# Mutating a nanobody against an RNase H domain protein

The target is an RNase H type-1 domain-containing protein from Lactobacillales.

Target sequence: MIRVRTDAAVNGNPGKVGIGIEILYEKQQFLFKENSEQLMDNHQAELWAIYRALIILQEKEWHHDMIFLNSDSKFAMMAIEKNYTKQVAYQEILKKVQGELQFFPQLFLEWIPEKENRGADQLARQALQQILGK

Starting nanobody, numbered sequentially rather than by an antibody scheme: DVQLVESGGGLVQAGGSLRLSCAASGFTLGDYPMYWGRQAPGKGREWVSGISAYGGIKYYADSVKGRFTISRDNAKNTLYLQMNNLKPEDTALYYCARRKSTDTFEFYWGQGTQVTVSS

Co-folded model of the target and the binder:
Amino acid sequence: MIRVRTDAAVNGNPGKVGIGIEILYEKQQFLFKENSEQLMDNHQAELWAIYRALIILQEKEWHHDMIFLNSDSKFAMMAIEKNYTKQVAYQEILKKVQGELQFFPQLFLEWIPEKENRGADQLARQALQQILGK
Amino acid sequence: DVQLVESGGGLVQAGGSLRLSCAASGFTLGDYPMYWGRQAPGKGREWVSGISAYGGIKYYADSVKGRFTISRDNAKNTLYLQMNNLKPEDTALYYCARRKSTDTFEFYWGQGTQVTVSS
């Protein structure tokens, strides 16, 4: 069983982006952080963090395992669950997320409060700081 | 106290149908993702199906897709598994489950309900 926690940090609205990804594989923890010069708002960035987590899980060949994907973004959780968002700005990244979810036979979405996502948040902020100092 | 009580199991001939129920108490079922698992004799427990808290996302093991349907009735605080076109391979003890927390891989499990499919 795998627990995945994602978070995003954005400098502005829209702004430059850092994302953090924590993967707990049984008792082992794996940490990832990435950044982007592409400007995003908070909702785009949260969906992007989830998209990147799905890609990483597939690259590790862990996508056939039972996965609990946690996010503190109610928007992202609802958009993915409904496969719908009315704002055009989010439709493209939502399609990317949905396209990758097809390869995950046992992935379950779980909303968590921000206070339970501090590890992923810290990774996201570290990734963002790396491109802000440029 | 969190309690999960399964019912609706029994002996059925291949090709038959059963509907399992899971009565939940001690929590509001609609606030949590819920799961069905099963354990065949001499095998480990396997996941069969899951349903998101809002019910918009449903998961099925490949071996049961197209035959089983998960649903919930939040007014009755009850989870369901409709099982159609049953096969001898579906013979197992069936459990409903809820995660204890998002921090661990621990679950609340029911006692299970036996499903036996004869040839």
């Amino acid at each position: 069983m795998i627990r995945v926690r994602t978070d995003a940090a954005v400098n502005g609205n829209p702004g430059k982006v850092g994302i953090g990804i924590e993967i707990l594989y049984e008792k082992q923890q794996f940490l990832f952080k990435e950044n982007s010069e592409q400007l995003m708002d908070n909702h785009q960035a949260e969906l992007w963090a989830i998209y990147r987590a799905l890609i990483i899980l597939q690259e590790k060949e862990w996508h056939h395992d039972m996965i609990f994907l946690n996010s503190d973004s109610k928007f992202a959780m609802m958009a993915i669950e409904k496969n719908y968002t009315k704002q055009v700005a989010y439709q493209e990244i939502l399609k990317k997320v949905q396209g990758e979810l097809q390869f995950f036979p046992q992935l379950f979405l779980e909303w968590i409060p921000e206070k339970e996502n501090r590890g992923a948040d810290q990774l996201a902020r570290q990734a963002l700081q790396q491109i802000l100092g440029k | 106290d969190v309690q999960l009580v399964e019912s609706g199991g029994g002996l059925v001939q291949a090709g038959g149908s059963l509907r399992l129920s899971c009565a939940a108490s001690g929590f509001t079922l609609g606030d949590y993702p819920m799961y069905w698992g099963r354990q065949a004799p001499g095998k480990g427990r396997e996941w069969v199906s899951g349903i998101s808290a809002y019910g918009g996302i449903k998961y099925y093991a490949d071996s049961v897709k197209g035959r089983f349907t998960i649903s919930r009735d939040n007014a009755k605080n009850t989870l369901y598994l409709q099982m159609n076109n049953l096969k001898p391979e579906d013979t197992a003890l069936y459990y409903c489950a809820r995660r204890k927390s998002t921090d661990t891989f621990e679950f609340y499990w029911g006692q299970g309900t036996q499903v036996t499919v004869s040839s």

Every structure and effect on binding here is computed, presumably a reasonable guess but never a measurement.

## 1. Mutant I57L/D103E

What comes of two conservative nanobody mutations, I57L in CDR2 and D103E in CDR3?

Prediction: The modelled interface improves, and this mutant becomes the parent sequence. Leucine lies against target E81 and L109, as isoleucine does. Glutamate keeps aspartate's salt bridge to target R5 and adds one to R3, although the target's acidic E116 remains close. Its extra methylene probably supplies the reach to engage both arginines.

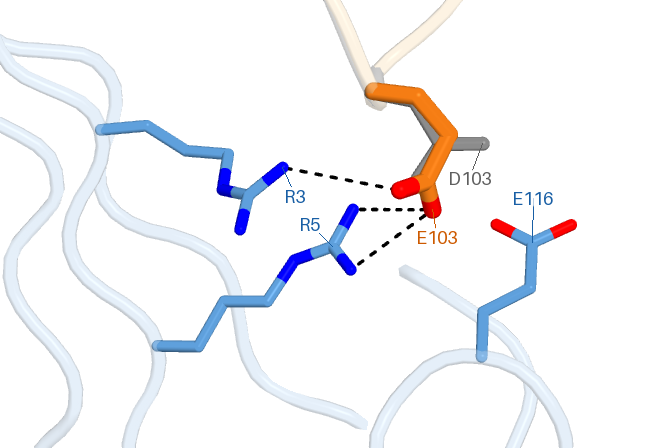
D103E beside target R3, R5 and E116, with the old side chain gray, the new one orange and target residues blue. Only one of the repeated predictions is pictured each time, with dashes for its possible hydrogen bonds; the text follows the consensus of the predictions, so the two can differ.

## 2. Mutant Y59S/E103M

What if Y59S removes a CDR2 ring while E103M removes a CDR3 charge?

Prediction: Binding is expected to weaken greatly, so the parent sequence stays. Serine still meets target F108, as tyrosine does. Methionine only grazes target R3 and R5, losing both salt bridges and the backbone hydrogen bond to R3. The missing charge seems the likelier cause, though neither mutation is tested alone.

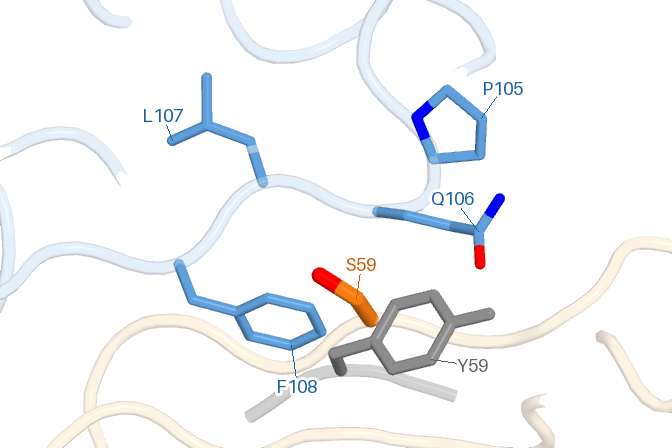
Y59S with target P105, Q106, L107 and F108.

## 3. Mutant T102Y/F105R

How does CDR3 respond to T102Y/F105R?

Prediction: The modelled interface deteriorates sharply. The mutant cannot be placed reliably, so only the old contacts offer clues. Binder T102 hydrogen-bonds to target R5 and E116, where tyrosine may be too bulky. Binder F105 rests among target M1, I2, R3, L24 and F68, a largely hydrophobic patch whose arginine could repel another.

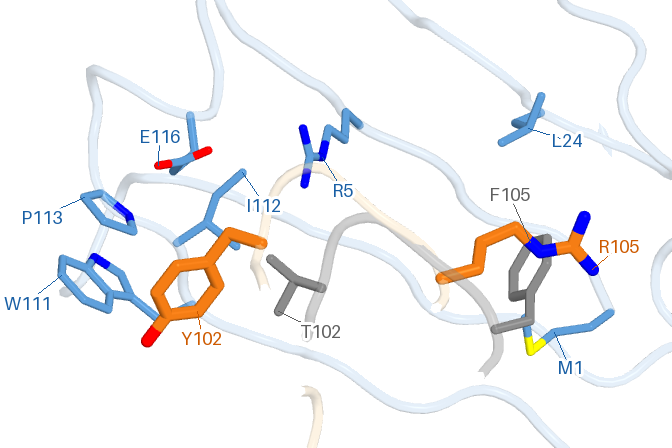
T102Y/F105R with target residues including M1, R5, L24, I112 and E116.

## 4. Mutant P33N/Y54F/L57H

What happens when P33N in CDR1 joins Y54F/L57H in CDR2?

Prediction: The trio is predicted to strengthen binding and enters the parent sequence. Where proline only brushes the target, asparagine hydrogen-bonds to the backbone of target L109. Histidine gives up contact with L109 but bonds to the backbone of target E81, while binder framework residue W47 gains target Q106 and F108. Phenylalanine loses tyrosine's contacts with target M78 and E81, a cost the new hydrogen bonds may outweigh.

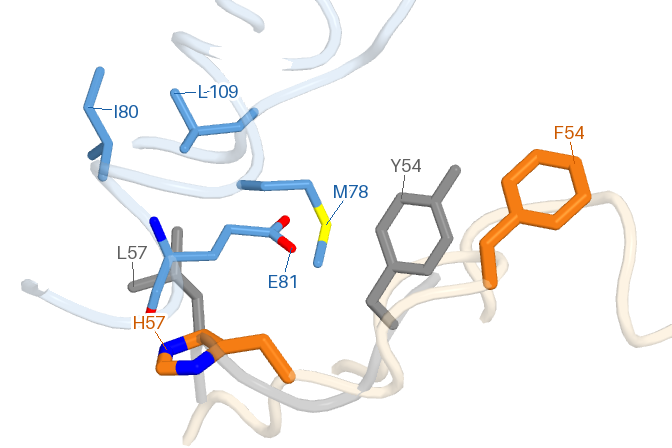
Y54F/L57H near target M78, I80, E81 and L109.

## 5. Mutant S52R/Y59V

How does S52R/Y59V, which lengthens one CDR2 side chain and shortens another, affect binding?

Prediction: Computed binding is much weaker. In the parent sequence, S52 and Y59 both hydrogen-bond to target E81. Their replacements hardly reach it, and binder H57 loses its bond to that residue's backbone too. A positive charge near an acid is apparently no substitute for well-placed hydroxyls.

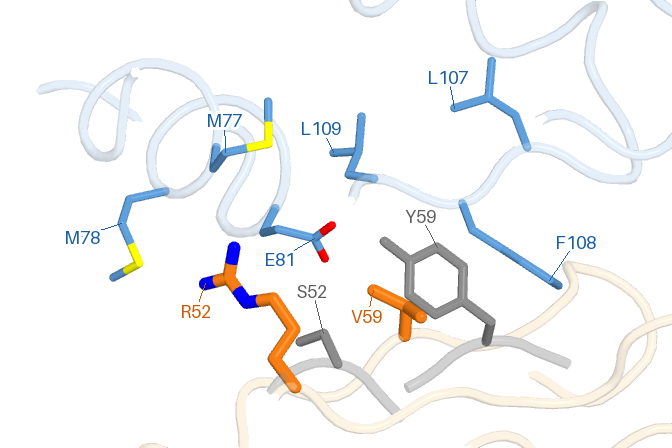
S52R/Y59V with target residues including M77, M78, E81 and F108.

## 6. Mutant L29I/N33G/H57F

What follows from L29I/N33G in CDR1 together with H57F in CDR2?

Prediction: The modelled interface deteriorates. Binder position 29 makes no lasting target contact either way. Glycine loses the hydrogen bond to the backbone of target L109. Phenylalanine lies against target E81 and L109 but cannot make histidine's bond. Binder Y35 gains target M66 and F68 as W47 loses Q106 and F108, and this rearranged packing seems not to repay the lost bonds.

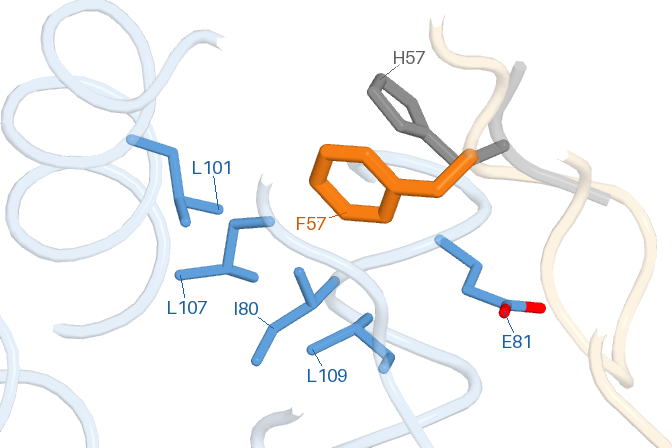
H57F near target E81, L107 and L109, with the old binder laid onto the new pose.

## 7. Mutant N33A/H57L/S101D

And one mutation in each CDR, N33A/H57L/S101D?

Prediction: This combination is predicted to weaken binding. Alanine cannot bond to the backbone of target L109 as asparagine does. Leucine touches target E81 and L109 without histidine's hydrogen bond, and binder Y35 and W47 shift contacts as in the previous mutant. Neither residue at binder position 101 steadily engages the target, so the lost hydrogen bonds are again the suspects.

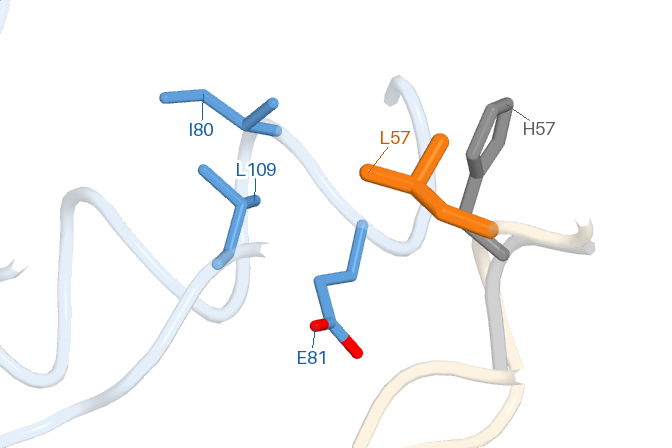
H57L beside target I80, E81 and L109, with the old binder superimposed on the new pose.

## 8. Mutant H57W/T102N/F105V

Where does H57W/T102N/F105V lead, with a larger ring in CDR2 and one ring fewer in CDR3?

Prediction: A large deterioration of the modelled interface follows. Valine touches only target M1, surrendering phenylalanine's contacts with I2, R3, L24, E26 and F68. Asparagine preserves much of threonine's role around target R5, I112 and E116. Tryptophan meets target E81 and F108 but loses the bond to E81's backbone. The vacated hydrophobic patch probably matters most.

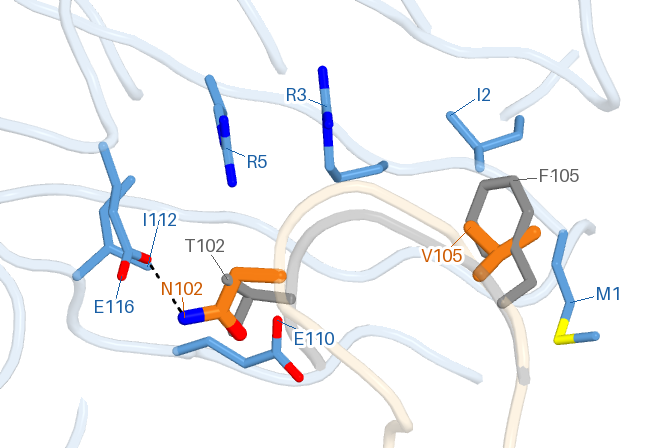
T102N/F105V with target residues including M1, R3, R5, I112 and E116.

## 9. Mutant A53Q/H57L/K58T

What does A53Q/H57L/K58T, all within CDR2, do?

Prediction: Modelled binding strengthens, and all three mutations join the parent sequence. Glutamine skims target M77 and E81, and threonine skims target P105, from positions previously without steady contact. Leucine trades target E81 for L109.

Binder N33 keeps its hydrogen bond and gains target F108, while Y35 gains target M66 and F68 and W47 loses Q106 and F108. Mutant 7 also carries H57L but lacks N33, which suggests that asparagine's bond matters more than histidine's.

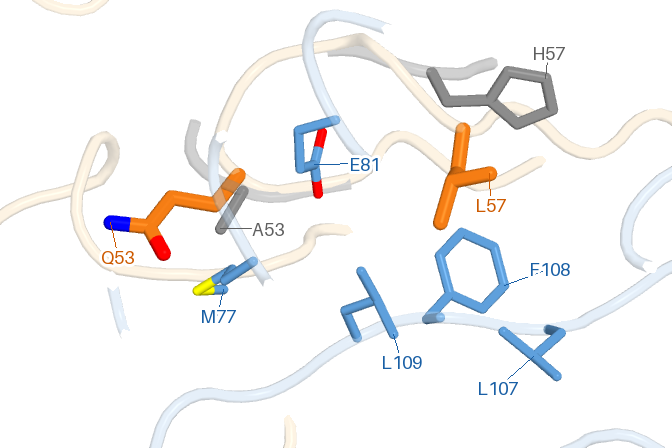
A53Q/H57L near target M77, E81 and L109, with the old binder overlaid on the new pose.

## 10. Mutant N33F/Y35S/F105M

How does redistributing the aromatic rings of CDR1 and CDR3 through N33F/Y35S/F105M turn out?

Prediction: The modelled interface becomes far worse. The new phenylalanine touches target F68 and F108 but forfeits the bond to L109. Serine abandons tyrosine's packing against target M66, F68 and F108, and methionine loses target L24 and F68. Binder Q53 gains a bond to the backbone of target W111, apparently too little to compensate.

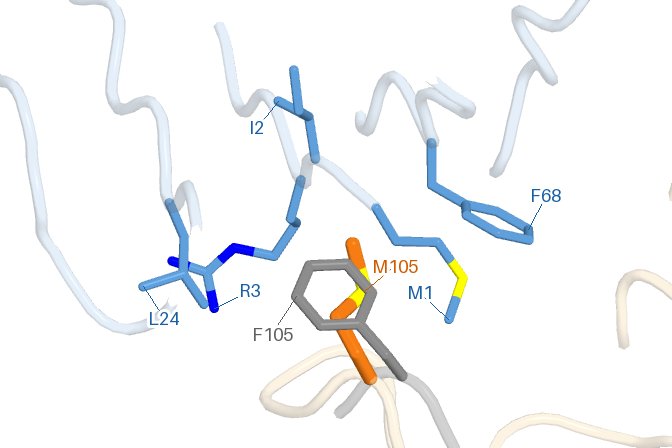
F105M among target M1, I2, R3, L24 and F68.

## 11. Mutant L57W/F105M

What if F105M is paired with L57W instead?

Prediction: The pair is predicted to weaken binding severely. Tryptophan extends leucine's contact with target L109 to E81, L107 and F108, although binder N33, Y35 and F54 each lose some packing. Methionine retains only target M1 and F68. A flexible chain seems unable to cover this patch as a flat ring does, though tryptophan's bulk may share the blame.

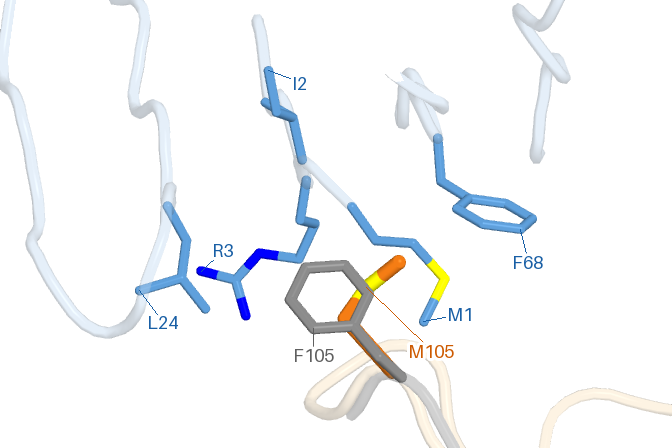
F105M with target M1, I2, R3, L24 and F68.

## 12. Mutant S52R/F54V/E103L

What results from S52R/F54V/E103L, which adds a base, trims a ring and removes an acid?

Prediction: Expected binding falls steeply. Arginine replaces serine's hydrogen bond with a salt bridge to target E81, but valine keeps only target M78 from phenylalanine's M77, M78 and E81. Leucine retains the backbone hydrogen bond to target R3 while losing the salt bridges to R3 and R5. The new ion pair apparently cannot offset these losses.

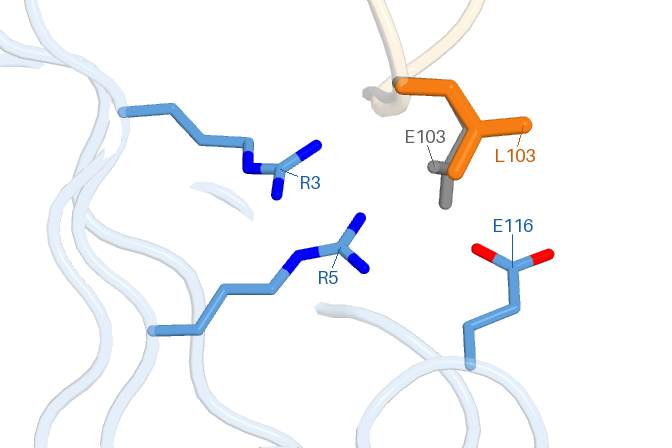
E103L beside target R3, R5 and E116.

## 13. Mutant G56L/T102N/F105V

How does T102N/F105V behave alongside G56L in CDR2?

Prediction: The modelled interface deteriorates markedly. Leucine reaches target M78 and K82, but glycine's backbone hydrogen bond to E81 disappears. Asparagine holds target R5 and I112 while losing E110. Valine again falls short of target L24 and F68, consistent with a need for a larger side chain at binder position 105.

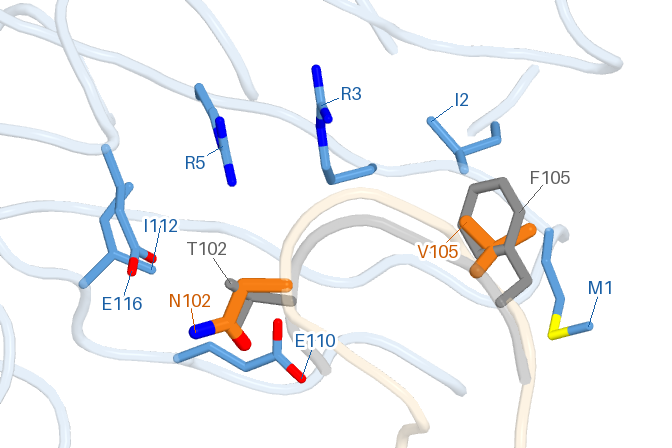
T102N/F105V near target M1, I2, R3, R5, E110 and I112.

## 14. Mutant N33A/S101D/T104D

What is the effect of N33A combined with two more CDR3 acids, S101D/T104D?

Prediction: Binding is computed to be far weaker. Alanine loses target F108 and the bond to the backbone of L109. Neither aspartate makes steady target contact, and nor do the residues they replace. Losing N33 plausibly contributes, but with new hydrogen bonds appearing in CDR2, the contacts do not fully explain so large a drop.

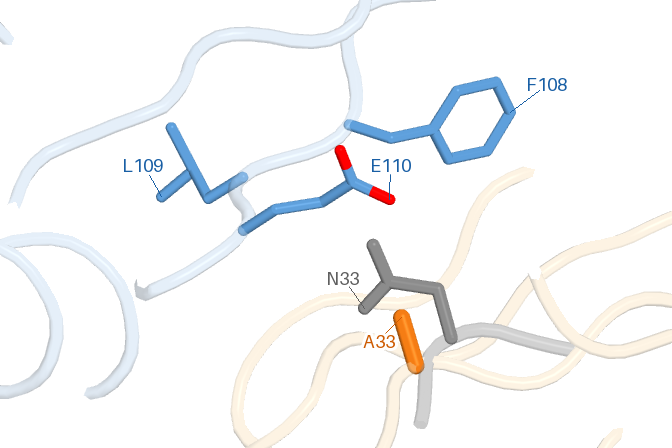
N33A beside target F108, L109 and E110.

## 15. Mutant Y35F/Y59H/E103Q

What about Y35F/Y59H/E103Q, in which each side chain roughly keeps its shape?

Prediction: The modelled interface worsens greatly. Phenylalanine preserves tyrosine's contacts with target M66, F68 and F108. Histidine keeps target F108 and exchanges Q106 for a bond to the backbone of L107. Glutamine hydrogen-bonds to target E116 but loses R3 and R5. Since it matches glutamate in length, charge looks like the important property at binder position 103.

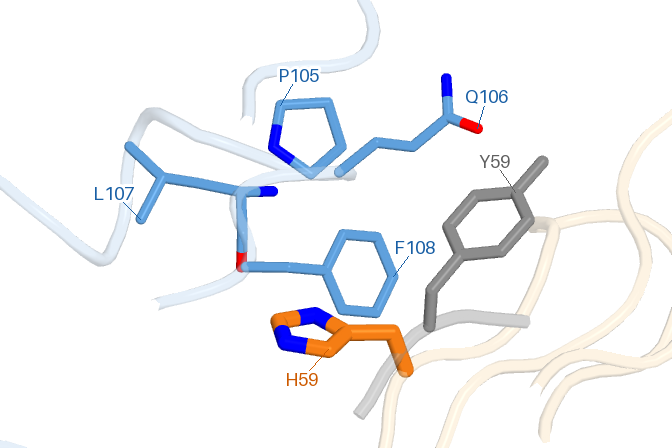
Y59H with target P105, Q106, L107 and F108.

## What this target wants from a binder

The best design is mutant 9, predicted to bind far more strongly than the start, with a confidently modelled interface. It carries P33N/A53Q/Y54F/I57L/K58T/D103E.

Final sequence: DVQLVESGGGLVQAGGSLRLSCAASGFTLGDYNMYWGRQAPGKGREWVSGISQFGGLTYYADSVKGRFTISRDNAKNTLYLQMNNLKPEDTALYYCARRKSTETFEFYWGQGTQVTVSS

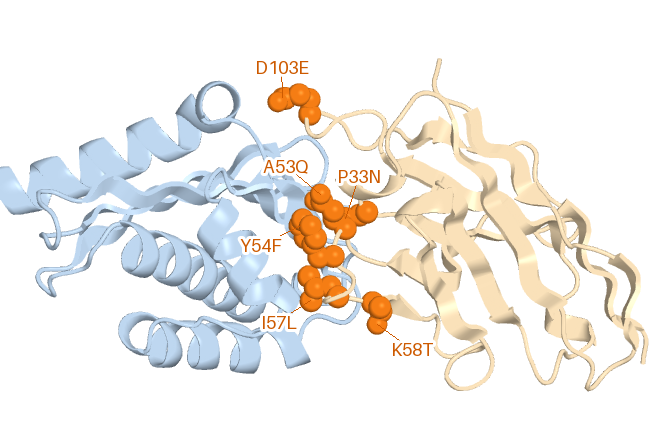
The final complex, with the target pale blue, the binder pale orange and side chains that differ from the start as orange spheres.

Because the mutations come in groups, individual preferences are inferences. In CDR3, the predictions favor glutamate at 103 to bridge target R3 and R5, phenylalanine at 105 to cover the patch around target M1, L24 and F68, and compact threonine at 102. Binder R99, paired with target E110, and F107, against target M1 and F68, contribute contacts but are untested.

In CDR1, they favor asparagine at 33 to bond with the target's strand backbone at L109, and an aromatic ring at 35 over target M66, F68 and F108. In CDR2, they favor small S52 and G56 for hydrogen bonds to target E81, with F54, L57 and Y59 supplying packing.

The models argue against neutralizing binder position 103, replacing the ring at 105, removing the amide at 33, or enlarging 52 and 56. Contacts gained elsewhere rescue none of the mutants that make those changes.